# Fitting an antibody Fv to an Mtc1 family protein

The surface covered by this antibody Fv spans a helix, the edge of a strand and the C-terminal stretch of its target, an Mtc1 family protein. It mixes acidic side chains with hydrophobic patches and exposed backbone. All structures and binding outcomes here were computed, not measured, and should be read as predictions.

Target sequence: MATWTWRFEKSDGAETEPAVEPEEFTTQGDAESWLGEYWKPLLAGGAEQVRLFEDATEIYGPMSLKAAEEA

Starting Fv: VH: QVQLVQSGAEVKKPGASVKVSCKASGYTFTDYFMHWVRQAPGQGLEWMGNIYPKKGQTKYAPRLQDRVTMTRDTSTSTVYMELSSLRSEDTAVYYCARSQVGQPGNLAYWGQGTTVTVSS VL: DVVMTQSPLSLPVTLGQPASISCKSSQSLVSKSGGTGLNWFQQRPGQSPRRLIYEVSNRSSGVPDRFSGSGSGTDFTLKISRVEAEDVGVYYCMQYWSIPPTFGQGTRLEIK

Here is the predicted structure of the unmutated complex.
């Protein structure tokens, strides 16, 4: 069973300590739901972008948490 | 404001391919997943796959994986969906849909749809 | 794949009366964090789907407060407290907890 994790970064790609306790997940959907619940406090705490990993393999990223204003 | 403007309707014969475009504006194109969802006449919605435009990573629905390709052109803020080996069952309206910030699977904004008709 | 089952499939409603649509998933949608990847969409006749509700109960910007979502686990509900003429259309739930995301079959709301 693969382990899904997020890496938290500043905009320049430097790893940073997240303000929300990180977790390990068993599915991509579970990881993404967690991010959707906590992305605002993560951003407020200094995480500006994230990358998603399945074990050691980067699945996607960097994905910015800095919102463009949406209507 | 977020806008997703799709290419025009297509009529194709079985066995052909179709490539539908979705031009995005009103936001930073590379920061959000773009998804494709289709709707056959009188039917529900079927997710086809997505692309993350920054690096072009894709994920496709397993049933379509052999026939679908999604690409993007960051210079024109456009995502493309190509479906090959068309069958009559592929007749549908094809939508692009953009994710919400922080929630890659959350389909917040939708294009106007592109009708693809596959007929002999 | 997670199967999403909506009921009823057809929902005739009198103007000004409440409406309720059920969506059930074949698997629990609760993540480790307790969040749930569950959307509701409205598709008015001839239009694209429009997101009404995300994460079970959060209204999208511009959606009237007569729409509300609730539920947990496998059972989810969209409610319209007072149906208006503009609410005619088909309503879909969608899970994005697992890949592939999947939709309910739709509920057609009509004014009788």
């Amino acid at each position: 069973m693969a382990t899904w994790t997020w890496r938290f970064e500043k905009s320049d790609g430097a790893e940073t300590e997240p303000a929300v306790e990180p977790e390990e997940f068993t599915t991509q959907g579970d990881a993404e739901s967690w991010l959707g619940e906590y992305w605002k406090p993560l951003l407020a705490g200094g995480a500006e972008q994230v990358r998603l990993f399945e074990d050691a393999t980067e699945i996607y990223g960097p994905m910015s948490l800095k919102a463009a204003e949406e209507a | 404001q977020v806008q997703l403007v799709q290419s025009g309707a297509e009529v194709k014969k079985p066995g052909a391919s179709v490539k539908v475009s979705c031009k995005a504006s009103g936001y930073t194109f590379t920061d959000y997943f773009m998804h494709w969802v289709r709707q056959a006449p009188g039917q529900g919605l079927e997710w086809m796959g997505n692309i993350y435009p920054k690096k072009g990573q894709t994920k496709y629905a397993p049933r379509l994986q052999d026939r679908v390709t999604m690409t993007r052109d960051t210079s024109t803020s456009t995502v493309y969906m190509e479906l090959s080996s068309l069958r009559s069952e592929d007749t549908a309206v094809y939508y692009c849909a953009r994710s919400q910030v922080g929630q890659p699977g959350n389909l917040a904004y939708w294009g106007q749809g592109t009708t693809v008709t596959v007929s002999s | 794949d997670v199967v999403m089952t909506q009921s009823p499939l057809s929902l005739p409603v009198t103007l000004g009366q409440p409406a309720s649509i059920s969506c059930k998933s074949s698997q629990s949608l609760v993540s480790k964090s307790g969040g749930t990847g569950l959307n509701w969409f409205q598709q008015r006749p001839g239009q694209s789907p429009r997101r009404l509700i995300y994460e079970v109960s959060n209204r999208s910007s511009g959606v009237p407060d007569r729409f509300s979502g609730s539920g947990s686990g496998t059972d989810f509900t969209l409610k319209i407290s007072r149906v208006e003429a503009e609410d005619v259309g088909v309503y879909y739930c969608m899970q994005y907890w697992s890949i592939p995301p999947t939709f309910g079959q739709g509920t057609r709301l009509e004014i009788k």

Binder residues carry H: for the heavy chain or L: for the light chain, and unprefixed residues belong to the target. Numbering is sequential along each chain. Each variant was compared with the parent, the best design up to that point.

## CDR-L1 near the start of the helix

The first variant carried L:Lys32Pro. The lysine lay against Phe25 and Asp30 and hydrogen-bonded to the Glu24 backbone, while its own backbone bonded to Asp30. The predicted consequence was preserved binding, and the parent was kept. Proline only grazed Asp30, but L:Ser31 gained a hydrogen bond to that residue, which may have offset the losses.

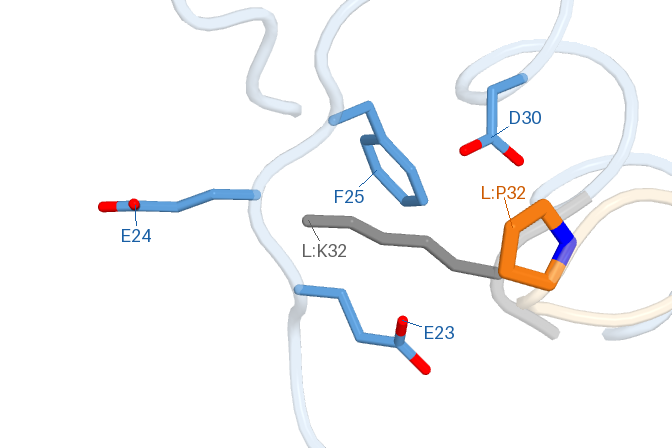
L:Lys32Pro, with the old side chain in gray, the new one in orange, and target Glu23, Glu24, Phe25 and Asp30 in blue. These views use one predicted model apiece and draw its polar contacts as dashes; some don't hold up in repeat predictions, and the text doesn't count them.

L:Lys32Ser replaced the same lysine with a small polar residue. Computed binding moved in neither direction, so the lysine stayed. Serine traded the original contacts for a hydrogen bond to Glu23, and elsewhere H:Asp31 settled against Ala67. Together, the two variants suggested that the lysine contributed little net binding energy.

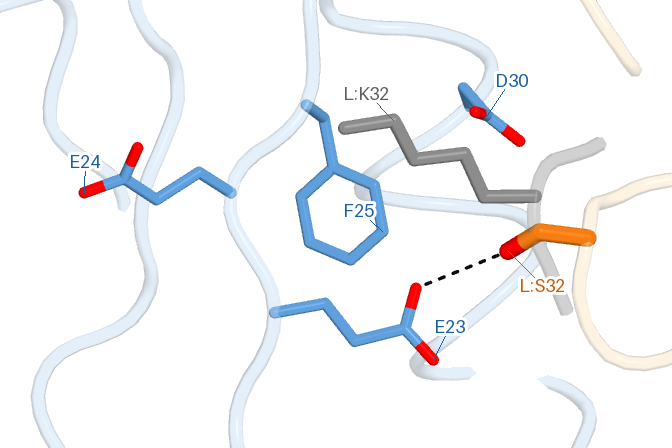
L:Lys32Ser beside target Glu23, Glu24, Phe25 and Asp30.

## CDR-H2 and CDR-H1 around Pro62

H:Tyr52Phe removed the hydroxyl from a CDR-H2 tyrosine that hydrogen-bonded to the Pro62 backbone and rested on Pro62 and Met63. Predicted binding rose sharply, and this variant became the parent. Phenylalanine gave up the hydrogen bond but extended its packing to Gly61. A hydroxyl must shed water to enter an interface, so the plain ring probably fitted this largely nonpolar patch at lower cost.

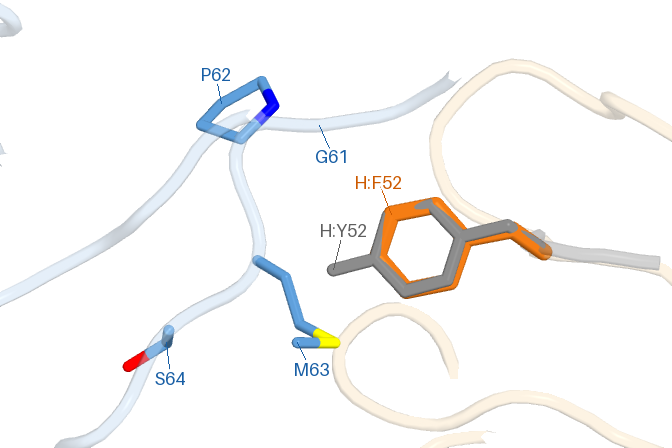
H:Tyr52Phe with target Gly61, Pro62, Met63 and Ser64.

H:Lys55Gln neutralized a CDR-H2 lysine that formed a salt bridge with Glu58 but also sat near the positive Arg51. In the model, the Fv ended up binding about as well as before, and the mutation was not adopted. Glutamine hydrogen-bonded to Glu58 and the Gly61 backbone and packed against Tyr60 and Gly61. These contacts, with relief from repulsion, plausibly balanced the lost salt bridge.

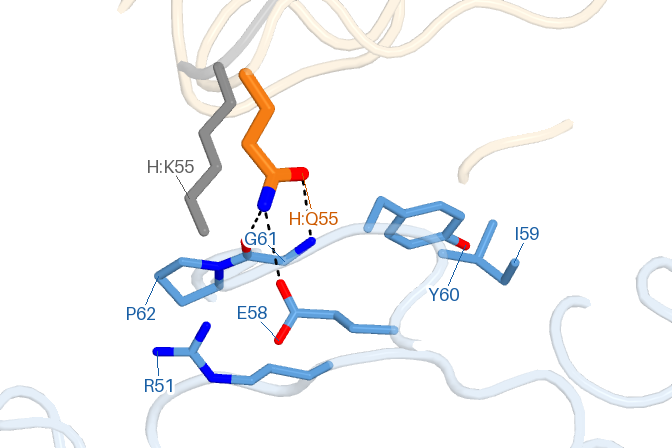
H:Lys55Gln among target Arg51, Glu58, Tyr60 and Gly61.

In CDR-H1, H:Asp31His enlarged a residue that only brushed Met63, Ser64 and Ala67. It made for a worse predicted binder and was set aside. Histidine reached Pro62 and formed a backbone-to-backbone hydrogen bond with Ser64, but H:Lys54 lost its bond to the Pro62 backbone. The new contacts may have come at the expense of a more useful one.

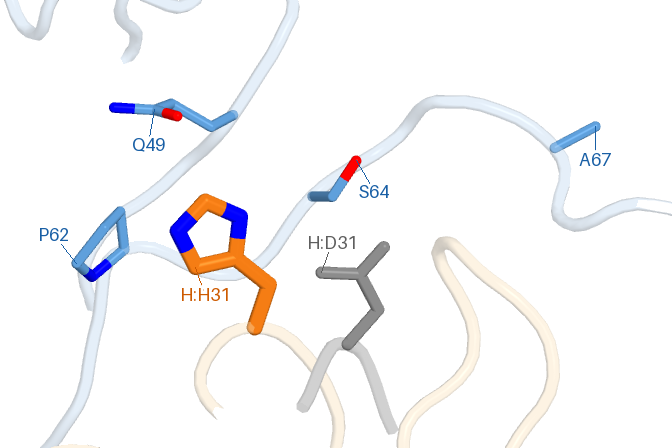
H:Asp31His near target Pro62, Ser64 and Ala67.

H:Lys55Leu put a hydrocarbon in place of the lysine paired with Glu58. The computed consequence was greatly weakened binding, and the parent stood. The modeled pose was too uncertain for contacts to be assigned. One possibility is that leucine left the Glu58 carboxylate without a polar partner.

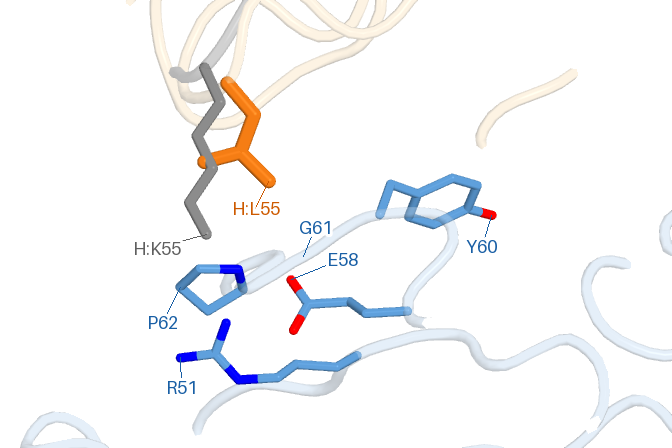
H:Lys55Leu with target Arg51, Glu58 and Tyr60.

## CDR-H3 between the helix and the tail

H:Gly105Asn added a side chain where glycine had made only glancing contact with Glu32. The direction of predicted binding was steeply upward, and the mutation joined H:Tyr52Phe in the parent. Asparagine hydrogen-bonded to Glu32, while L:Ser33 gained a bond to Glu37. An amide is a good donor to a carboxylate, and it likely helped seat the loop on the acidic helix.

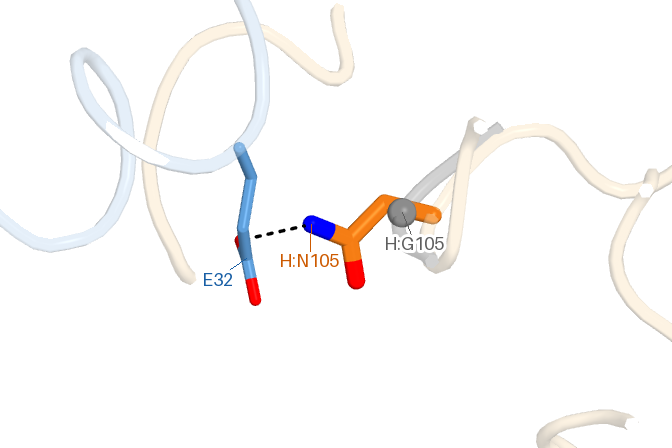
H:Gly105Asn next to target Glu32.

H:Arg98Tyr changed an arginine at the base of CDR-H3 that, in this parent, scarcely reached Glu69. The Fv ended up binding worse in the prediction, so arginine was retained. Tyrosine found no stable target contact, and H:Gln103 lost its hydrogen bond to the Gly36 backbone, although L:Ser31 gained contact with Asp30 and L:Trp97 with Thr27 and Gly29. Losing a positive charge near the acidic tail, or shifting the loop, could explain the decline.

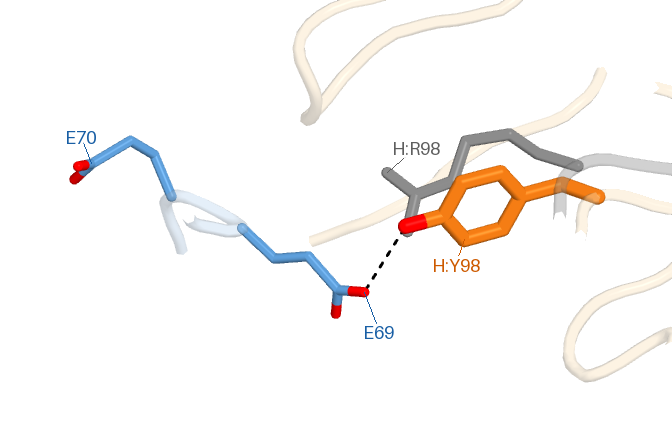
H:Arg98Tyr with target Glu69 and Glu70.

H:Val101Asn introduced an amide where valine nestled against Trp39, Leu65 and Ala67. This made for an essentially unchanged binder in the model, and valine stayed. Asparagine kept that packing and hydrogen-bonded to the backbones of Leu65 and Ala67, while H:Asp31 also came against Ala67. The added bonds perhaps just repaid the cost of burying a polar group.

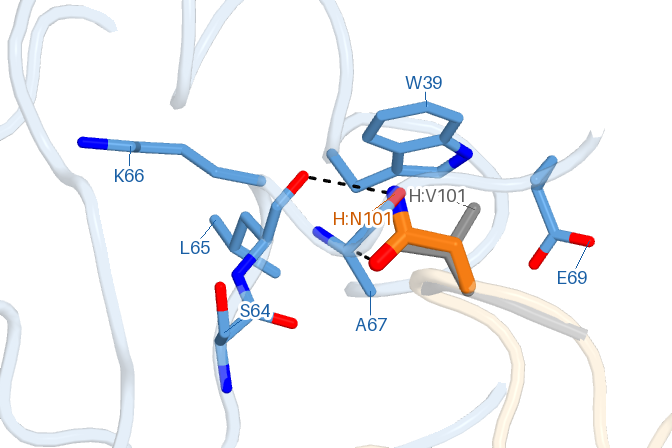
H:Val101Asn among target Trp39, Leu65 and Ala67.

H:Val101Pro placed a rigid ring at the same hydrophobic patch. Its predicted consequence was weakened binding, and it was not kept. Proline still touched Trp39 and Ala67 but no longer Leu65, while L:Ser61 gained contact with Ala71. Since valine and asparagine both reached Leu65, that contact may matter, though proline could also have constrained the loop unfavorably.

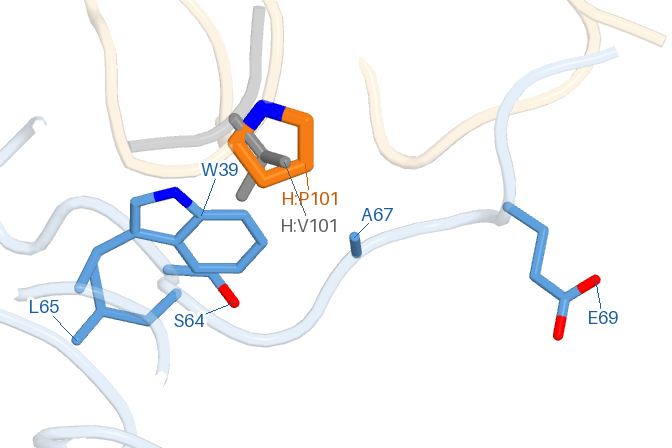
H:Val101Pro with target Trp39, Leu65 and Ala67.

## The heavy-chain loops across strand, helix and tail

Back in CDR-H2, H:Lys55Tyr substituted an aromatic ring for the lysine near Arg51 and Glu58. Computed binding moved downward, leaving the parent in place. Tyrosine lay on Gly61 and Pro62 without engaging Glu58, and H:Phe52 lost its contact with Gly61. Taken with glutamine and leucine, this suggested that the position needs a flexible polar group that can reach Glu58.

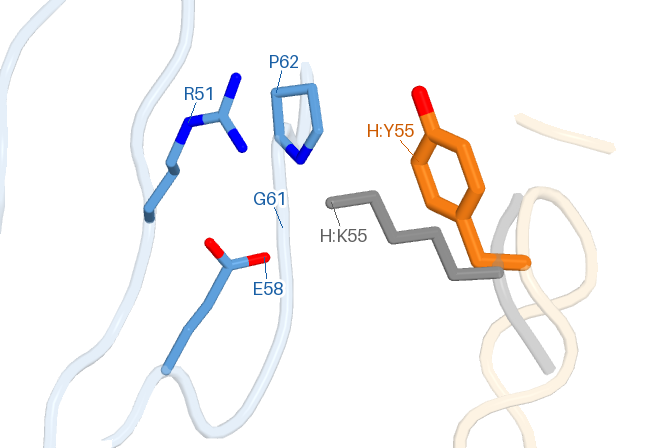
H:Lys55Tyr beside target Arg51, Glu58, Gly61 and Pro62.

In CDR-H3, H:Pro104Arg brought a positive charge to a position where proline rested against Glu32. Predicted binding dropped sharply, and proline was kept. Arginine formed a salt bridge with Glu32 and packed against it and Tyr60, but the hydrogen bonds from H:Asn105 to Glu32 and from H:Gln103 to Gly36 disappeared. The long side chain probably competed with the asparagine and disturbed the loop's fit on the helix.

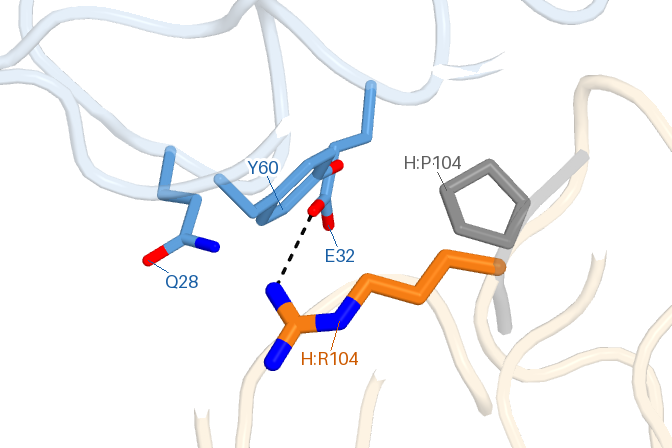
H:Pro104Arg with target Gln28, Glu32 and Tyr60.

H:Asp31Thr exchanged the CDR-H1 aspartate skirting Met63, Ser64 and Ala67 for a neutral, branched residue. The Fv ended up a poorer predicted binder, and aspartate remained. Threonine touched Ser64, but the bonds from H:Lys54 to Pro62 and from L:Ser33 to Glu37 were lost, and L:Glu55 came near the like-charged Glu37. Both replacements at this position cost the H:Lys54 bond, so aspartate may act indirectly by positioning that lysine.

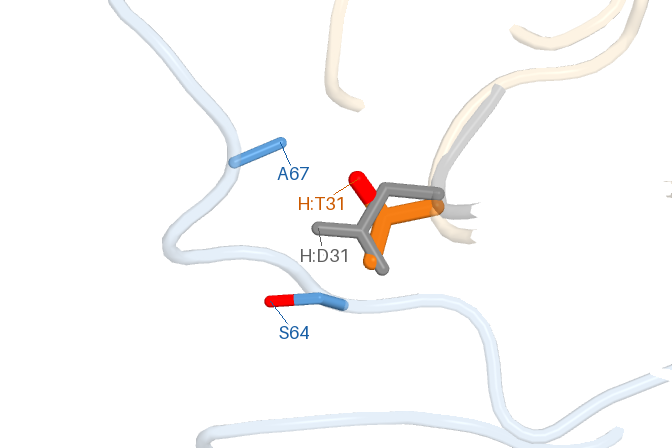
H:Asp31Thr near target Ser64 and Ala67.

H:Pro104Thr replaced the proline lying on Glu32 with another compact residue. It made for a binder of about the same predicted strength and was not carried forward. Threonine leaned on Met63 instead, and the neighboring hydrogen bonds survived. The contrast with arginine suggested that modest size mattered more here than the proline ring itself.

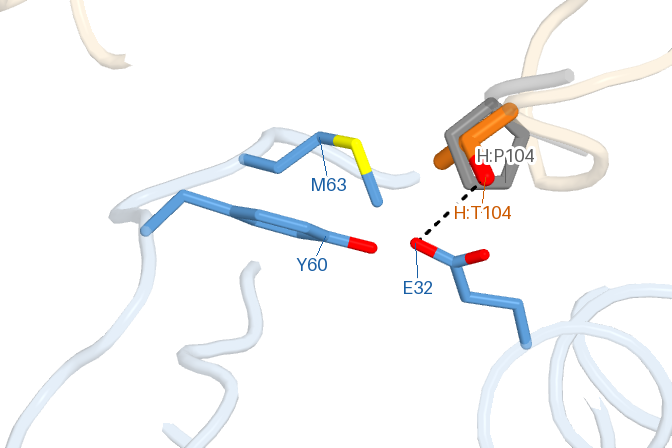
H:Pro104Thr with target Glu32, Tyr60 and Met63.

H:Tyr32Phe removed the hydroxyl from a CDR-H1 tyrosine that contacted Ala67. Predicted binding rose, and the variant became the parent. Phenylalanine packed along Ala67, Ala68 and Glu69. In addition, H:Val2 met Glu70, H:Gly26 formed a backbone-to-backbone hydrogen bond with Ala71, and H:Asp31 gained contact with Ala67 as H:Val101 lost it. The less polar ring apparently let the target's tail lie closer along the heavy chain.

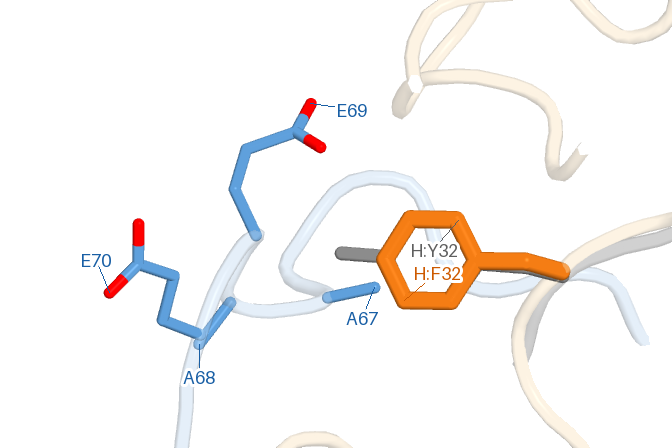
H:Tyr32Phe beside target Ala67, Ala68, Glu69 and Glu70.

## The whole interface

The best design carried H:Tyr32Phe+H:Tyr52Phe+H:Gly105Asn. It was predicted to bind far better than the starting Fv, and its interface was modeled with confidence.

Final Fv: VH: QVQLVQSGAEVKKPGASVKVSCKASGYTFTDFFMHWVRQAPGQGLEWMGNIFPKKGQTKYAPRLQDRVTMTRDTSTSTVYMELSSLRSEDTAVYYCARSQVGQPNNLAYWGQGTTVTVSS VL: DVVMTQSPLSLPVTLGQPASISCKSSQSLVSKSGGTGLNWFQQRPGQSPRRLIYEVSNRSSGVPDRFSGSGSGTDFTLKISRVEAEDVGVYYCMQYWSIPPTFGQGTRLEIK

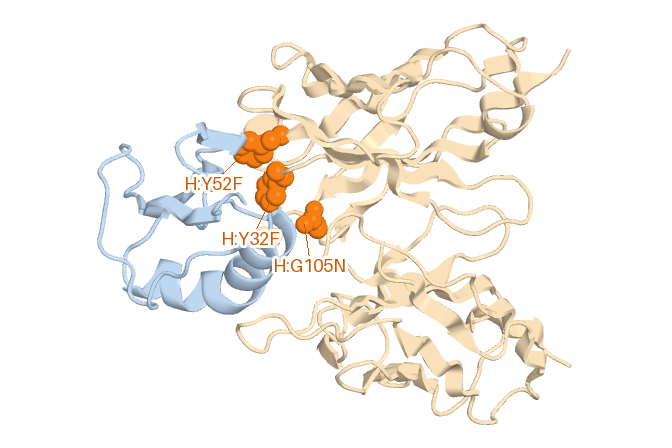
The final complex, with the target in pale blue, the binder in pale orange and the side chains that differ from the start as orange spheres.

For this target, the predictions favored an interface carried mainly by the heavy chain. Phenylalanine was preferred to tyrosine at H:52, against Gly61 to Met63, and at H:32, along the tail, while H:Phe33 covered Tyr60 and Met63. The acidic residues were best served by polar partners: asparagine at H:105 for Glu32, lysine or glutamine at H:55 for Glu58, and arginine at H:98 near Glu69. The models also favored aspartate at H:31, a compact residue at H:104 and a side chain at H:101 that reaches both Trp39 and Leu65, whereas L:32 tolerated change.

The same predictions argued against leucine or tyrosine at H:55, histidine or threonine at H:31, tyrosine at H:98, proline at H:101 and arginine at H:104. A new contact, even a salt bridge, tended to be a poor trade when it displaced the hydrogen bonds that neighboring residues made to the target.